# Mutating a nanobody against a Thermoplasmata polysaccharide biosynthesis protein

The surface this nanobody covers is made of strands bordered by loops and helices, with both hydrophobic and charged side chains. It belongs to a polysaccharide biosynthesis protein from Thermoplasmata, and the sequence shown may be one domain of it.

Target sequence: MKVALLCSWGGHMQQMFELRDAWGKHDYEIITYESERIKGMDEPLIRIFPPWISRLKFLWSLGKAVVKLTFDRPDVLISTGMGMTDIFLFPYCKKILRTYTIYIESAADVCKISGTGAFVRRFSDRFLVKWEELAEEIGAEYKGGVF

Starting nanobody: EVQLVESGGGLVQPGGSLRLSCAASGRGENPFAMAWFRQAPGQEREFVAGIIRPRDRTLYADSVRGRFTNSRDNSKNTLYLQMNSLRAEDTAVYYCAAVTSFAIRNPRDPAEYKYWGQGTLVTVSS

In silico complex, binder last:
Amino acid sequence: MKVALLCSWGGHMQQMFELRDAWGKHDYEIITYESERIKGMDEPLIRIFPPWISRLKFLWSLGKAVVKLTFDRPDVLISTGMGMTDIFLFPYCKKILRTYTIYIESAADVCKISGTGAFVRRFSDRFLVKWEELAEEIGAEYKGGVF
Amino acid sequence: EVQLVESGGGLVQPGGSLRLSCAASGRGENPFAMAWFRQAPGQEREFVAGIIRPRDRTLYADSVRGRFTNSRDNSKNTLYLQMNSLRAEDTAVYYCAAVTSFAIRNPRDPAEYKYWGQGTLVTVSS
């Protein structure tokens, strides 16, 4: 299977790698923001220019990513959080490419979901919050506060 | 947490048709894969038909290919099995199965599926 992984660098990317058992054996690509923090990564990357630096460069890099995803369609899309990129890619992948979409609300507060999470939920085949449910869905043992 | 309820079983003549339904409810309402299995008396449970996301790819056992059609209604979270040209050897209890993990290796293997219904009896007899 082909798996596209959406995560910002930092905590969201760390949370994605905590889920490696779910996606690591598949043909995958990581979609993340261009930064010095991803230098030297061996994993296959699609780089999006951050929208808070330049909206035009963001839209250009996003457009290139959309073209690539259209010609090399993912079977599954998983996000732990990438903000504006989630807002564009979830509707497109779900409705146009008919990708199986999974959004993981990585915020620690199980009583609140992010503004991005609230929007993309309707374009998510699975919408997960942090607790035992996540461990069960990926075939991993739940560790509680260990993660 | 996914609960599956089958319906539509019954008695039908050879050559007749039935439509089975499997309603899914609970958390994880959009399973990655859903399938029909059947078990005849004295037989092991066998794969009948499956449907896999993305793009609803369908799989069929050779014994039912061309006679059975598997489909999903995502708005109602319901799996259907249209069974045509029924034969006596199709007599069995039909089970609906589902899994939310996309880590499936073999969609024809009952061990891949986490959630199961109670079954619905299909009898094909004169």

Nothing here is measured in a lab: the structures are predicted, and each effect is judged by how the model scores the interface.

Each round mutates the parent sequence, the best design so far. Numbering runs sequentially along each chain and follows no antibody scheme. Residues belong to the binder unless marked as the target's.

## Round 1: R27G and N30L

In CDR1, R27 has no steady partner, while N30 hydrogen-bonds to target Y100 and D125. What happens with glycine and leucine in their places?

Result: Predicted affinity falls sharply, and the model cannot place the nanobody reliably. Leucine's side chain cannot hydrogen-bond to target D125, a plausible cause, though glycine may also loosen the loop.

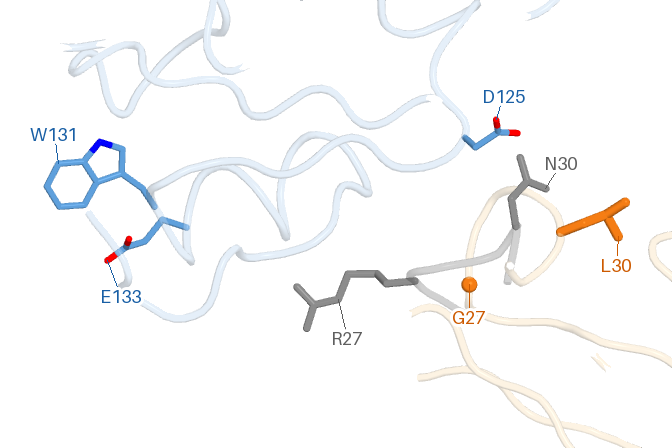
N30L and R27G near target D125, W131 and E133, with old side chains gray, new ones orange and target residues blue. In every panel, a dashed line is a polar contact in that particular model; the text goes by what most predictions agree on, which may be fewer bonds.

## Round 2: P54K and F102P

P54 in CDR2 rests on target D75 and T99. F102 in CDR3 sits in a pocket of target M1, A22, H26, V76, I78 and I102. How do lysine and proline fare?

Result: The variant scores far below the parent sequence, with no dependable binding mode. Proline probably cannot fill the mostly hydrophobic pocket, but P54K may share the blame.

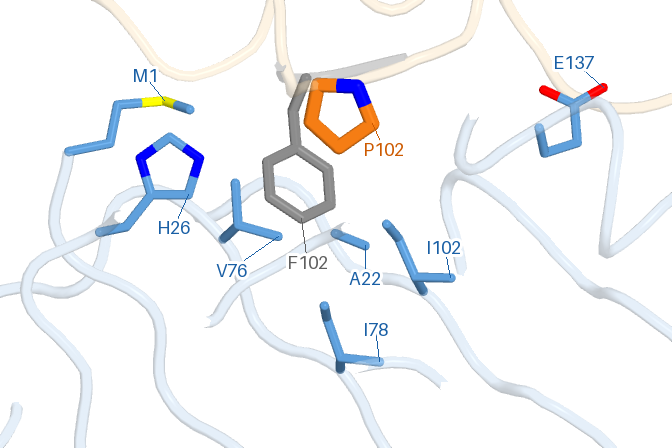
F102P among target M1, A22, H26, V76, I78 and I102.

## Round 3: P31K, T100V and Y115G

P31 in CDR1 grazes target Y100. In CDR3, T100 lies against target R126 and makes a backbone hydrogen bond to it, while Y115 has no lasting contact. What does this trio do?

Result: A large fall in predicted affinity leaves the complex uncertain. The contacts offer little explanation, and the mutations may disturb the loops' own shapes.

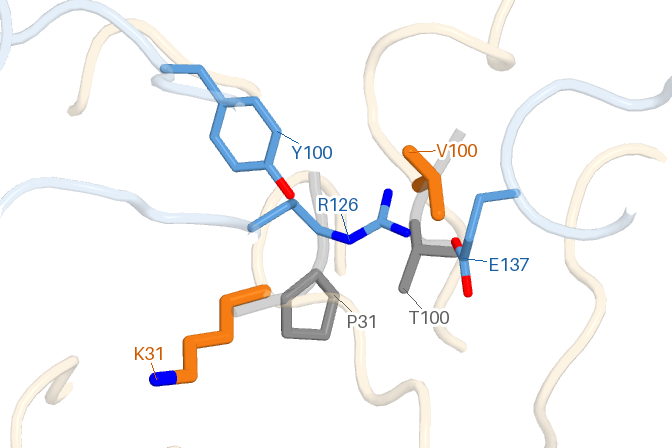
T100V and P31K with target Y100, R126 and E137.

## Round 4: E29D, T100Y and R105D

E29 in CDR1 has no regular partner, T100 meets target R126, and R105 in CDR3 sits near the similarly charged target K25. What follows from a shorter acid, a ring and a charge reversal?

Result: Predicted affinity rises, and all three mutations join the parent sequence. D105 forms a salt bridge with target K25, and Y100 keeps threonine's contacts. D29 reaches target R126, though it also nears the acidic target E141, and R53 loses its salt bridge to target D125. Turning repulsion into attraction at 105 plausibly helps, but no mutation is isolated.

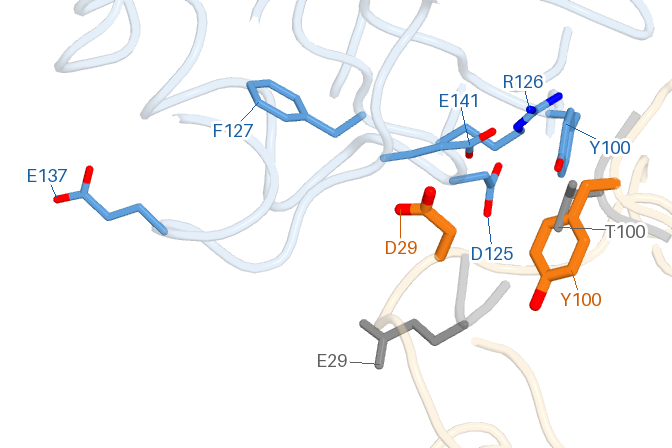
E29D and T100Y near target D125, R126 and E141.

## Round 5: D29E, F32A and S101E

D29 leans on target R126, F32 in CDR1 covers target M1 and Y100, and S101 in CDR3 brushes target R126 and F147. How does the interface respond?

Result: This design scores well below the parent sequence and finds no convincing placement. Alanine probably leaves a gap where the ring sits, although either glutamate could contribute.

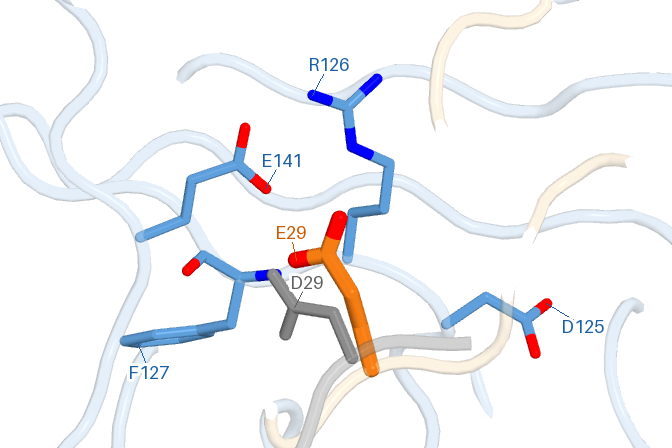
D29E beside target D125, R126, F127 and E141.

## Round 6: F32I, Y100W and F102H

F32 contacts target M1 and Y100, the binder's Y100 lies on target R126, and F102 fills the pocket. What comes of exchanging all three aromatics?

Result: Predicted affinity drops steeply, and no reliable complex emerges. Histidine may be too polar for the pocket, but the new shapes at 32 and 100 are also suspects.

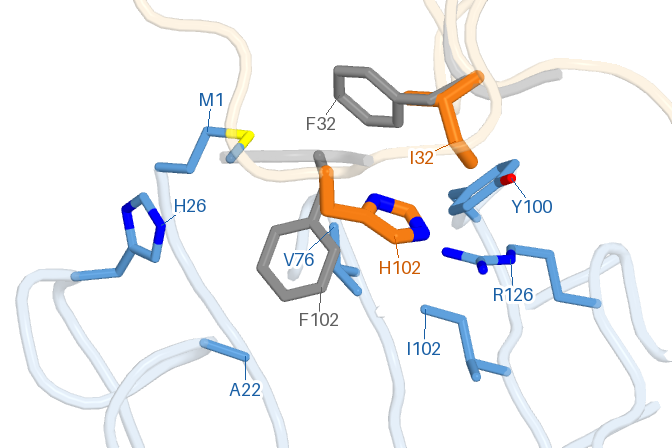
F102H and F32I with target M1, H26, V76, Y100 and I102.

## Round 7: D29L and Y100F

The binder's D29 and Y100 both press against target R126. What if both become less polar?

Result: The pair scores below the parent sequence. F100 preserves tyrosine's contacts, but L29 has no steady partner and N30 loses hydrogen bonds to target D125, gaining one to its backbone. This suggests the trouble lies in CDR1.

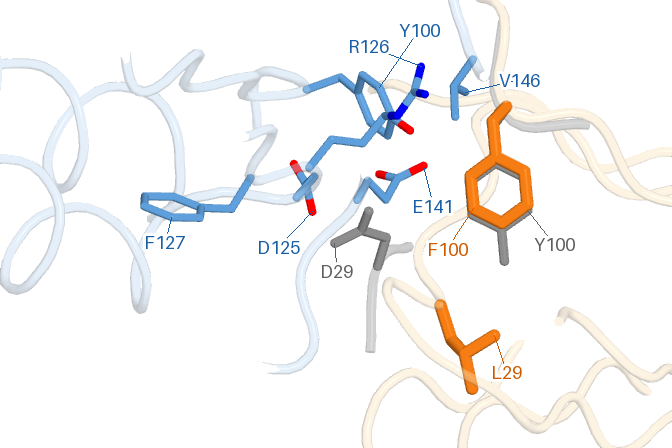
Y100F and D29L near target D125, R126 and E141.

## Round 8: D29L

D29 touches target R126 and lies near target E141. What does leucine do on its own?

Result: Predicted affinity falls a long way. The nanobody shifts, L29 disengages, and N30 loses hydrogen bonds to target D125. A short acid beside the target arginine probably holds CDR1 in position. By comparison, Y100F appears to soften the loss in round 7.

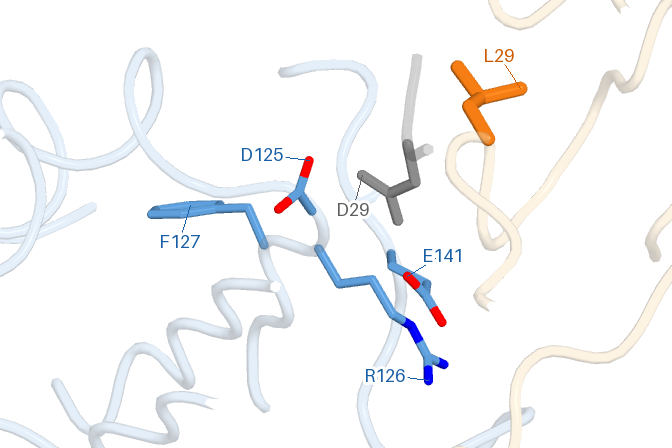
D29L with target D125, R126, F127 and E141.

## Round 9: D29K, R55M and Y100D

D29 and Y100 contact target R126. R55 in CDR2 forms a salt bridge with target D75 and hydrogen-bonds to the backbone of target P74, L97 and R98. How does redistributing charge play out?

Result: The design lands far below the parent sequence, its placement unresolved. Methionine cannot reproduce arginine's polar side-chain contacts, and K29 may repel target R126. Neither effect can be separated from Y100D.

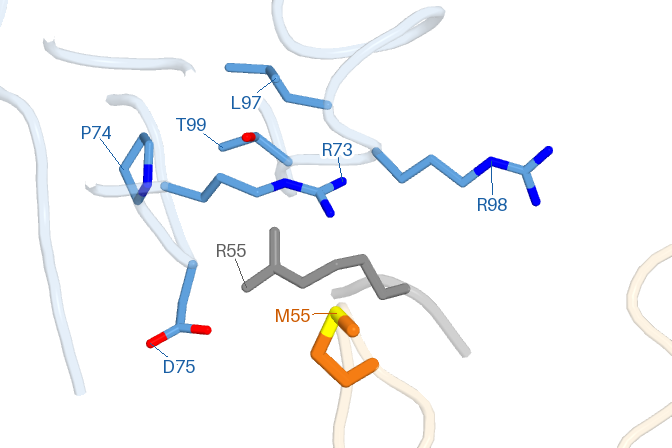
R55M among target P74, D75, L97 and R98.

## Round 10: P54G and D105S

P54 nestles against target D75 and Y100, while D105 pairs with target K25. What do two smaller residues bring?

Result: There is a large drop in predicted affinity. G54 only skims the surface, S105 makes no steady contact, and R55 loses its bonds to target P74 and L97. Proline's rigidity may position R55, though the lost salt bridge to target K25 could matter too.

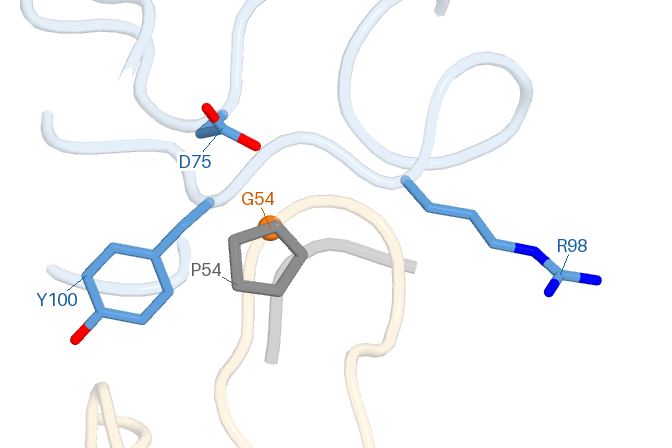
P54G beside target D75, R98 and Y100.

## Round 11: R55Y and Y100Q

R55 engages target D75 and the nearby backbone, and Y100 rests on target R126. How do tyrosine and glutamine compare?

Result: They score far below the parent sequence. Y55 lies against target R73 and R98 without arginine's polar bonds. Q100 keeps its position's contacts and adds a hydrogen bond to target E141, while D29 slips off target R126. Losing the R55 network is a likely, though unisolated, cause.

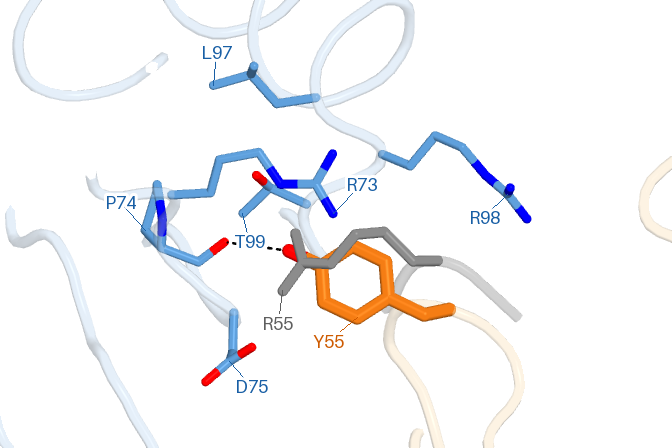
R55Y with target R73, D75, L97 and R98.

## Round 12: R27Y and P31F

In the current parent sequence, R27 touches target E141 and P31 just reaches target Y100. What is the effect of two new rings in CDR1?

Result: The variant scores above the parent sequence and replaces it. Y27 only grazes target G139, as F31 does target Y100. D29, however, gains contact with target D125 and a hydrogen bond to the backbone of target F127, while the binder's Y100 loses its backbone bond to target R126. The benefit may come indirectly, through loop shape.

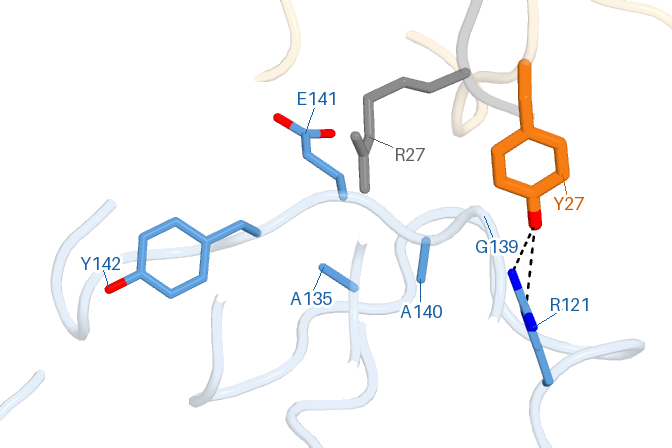
R27Y near target G139, A140 and E141.

## Round 13: A103N

A103 follows F102 in CDR3 and has no stable target contact. What changes with a longer, polar side chain?

Result: Predicted affinity climbs, and A103N is carried forward. N103 lies against target K25 and hydrogen-bonds to target H26 and the backbone of target A22. Its amide, both donor and acceptor, seems well matched to the pocket's polar rim.

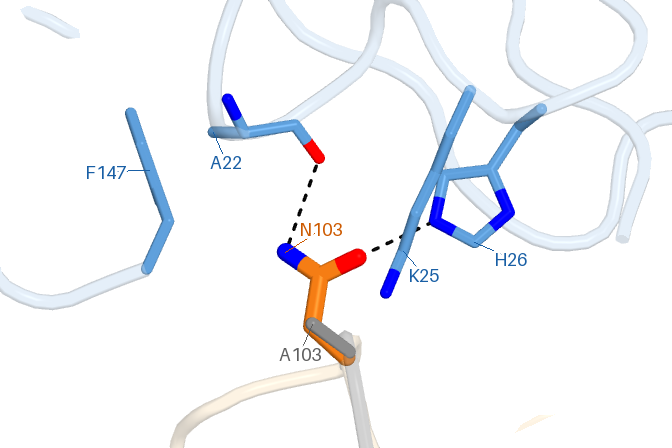
A103N with target A22, K25, H26 and F147.

## Round 14: R53A and N106D

R53 in CDR2 leans on target Y100, and N106 in CDR3 has no consistent partner. Does a more negative binder behave differently?

Result: Predicted affinity is about level, so the parent sequence stays. A53 still touches target Y100, and D106 finds no partner. D56 loses its salt bridge to target R98 with no evident net cost.

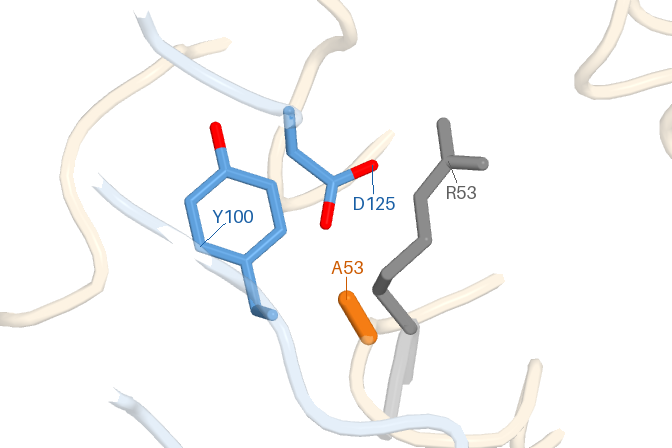
R53A beside target Y100 and D125.

## Round 15: R53A

R53's steady contact is with target Y100. What happens when only this side chain is trimmed?

Result: The variant roughly ties with the parent sequence and is not kept. Alanine maintains the contact, suggesting that arginine's length and charge are dispensable here.

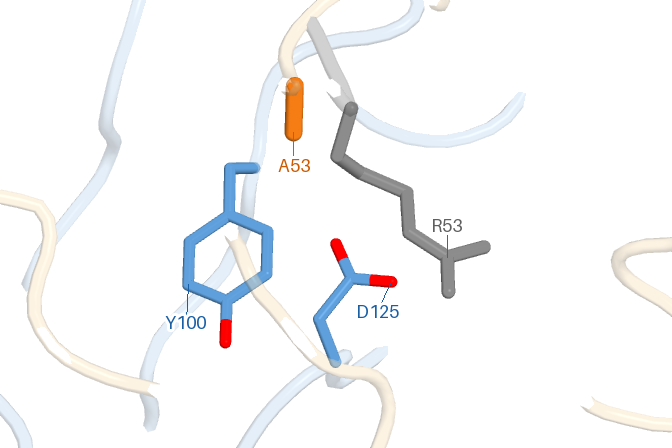
R53A with target Y100 and D125.

## Round 16: Y27R, F31P and V99T

Y27 now has no steady target contact, nor does V99 in CDR3, and F31 lightly touches target Y100. What do two reversions and a threonine produce?

Result: Predicted affinity falls. R27 meets target E136 and A140, P31 still grazes target Y100, and T99 remains unengaged. D29 loses a salt bridge it makes to target R126 in the parent sequence, hinting at altered loop geometry.

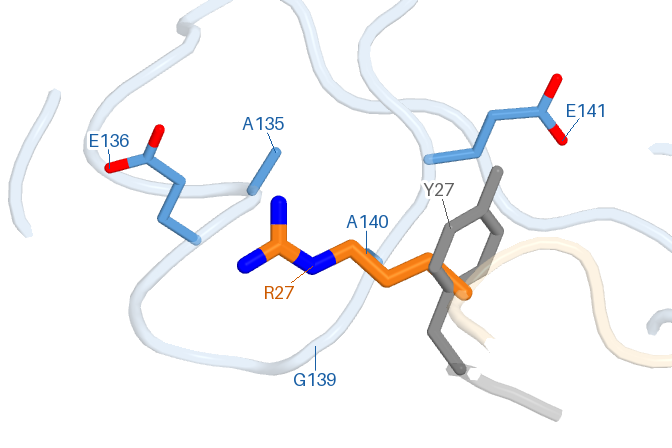
Y27R near target E136, G139 and A140.

## Round 17: Y27R

Y27 has no firm hold on the target. How does restoring arginine alone compare?

Result: Predicted affinity is essentially unchanged, and the parent sequence stands. R27 forms a salt bridge with target E133 but approaches the positive target R126, effects that may cancel. The fall in round 16 therefore probably involves F31P, V99T or both.

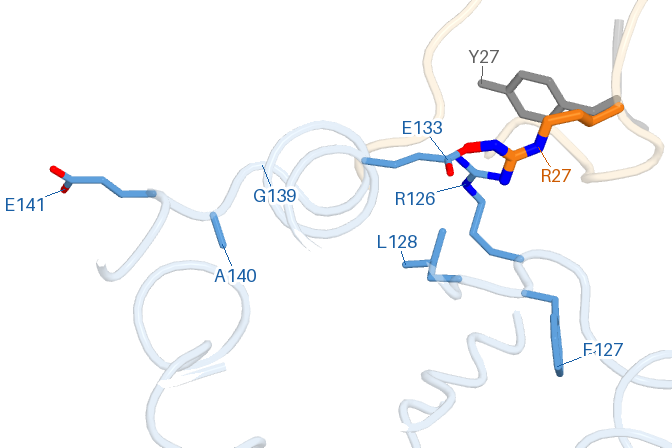
Y27R with target R126, E133 and E141.

## The final design

The best design comes from round 13 and scores far above the start. It carries R27Y, E29D, P31F, T100Y, A103N and R105D, and its interface is predicted with confidence.

Final sequence: EVQLVESGGGLVQPGGSLRLSCAASGYGDNFFAMAWFRQAPGQEREFVAGIIRPRDRTLYADSVRGRFTNSRDNSKNTLYLQMNSLRAEDTAVYYCAAVYSFNIDNPRDPAEYKYWGQGTLVTVSS

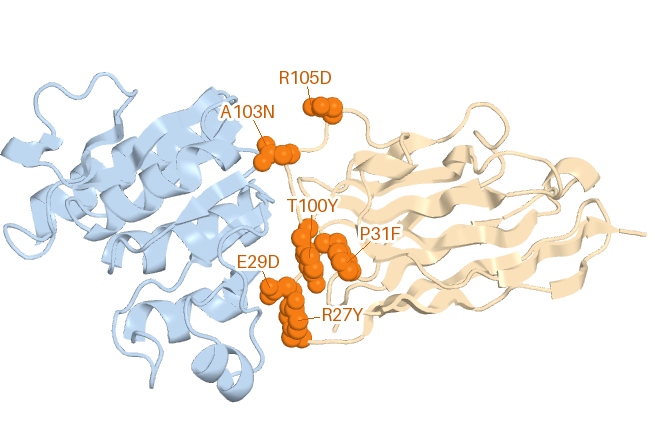
The final complex, with the target pale blue, the binder pale orange and side chains that differ from the start as orange spheres.

## What this target wants from a binder

The predictions favor hydrophobic anchors ringed by polar contacts. F102 fills the target's pocket, and F32 covers target M1 and Y100. In CDR2, P54 sits beside R55, which grips target D75 and the surrounding backbone, while N30 in CDR1 bonds to target D125. Variants replacing these residues score far lower, although each carries other mutations too.

Single mutations give the clearest support to aspartate at 29, beside target R126, and asparagine at 103, on the pocket's rim. Aromatics at 31 and 100 and an acid at 105 are favored only as parts of combinations, and the D105 salt bridge is not a steady contact in the final model. Position 27 accepts tyrosine or arginine, and 53 accepts arginine or alanine.

For predicted affinity, avoid shrinking the phenylalanine anchors or making them polar, putting leucine at 29, loosening position 54 or removing the arginine at 55.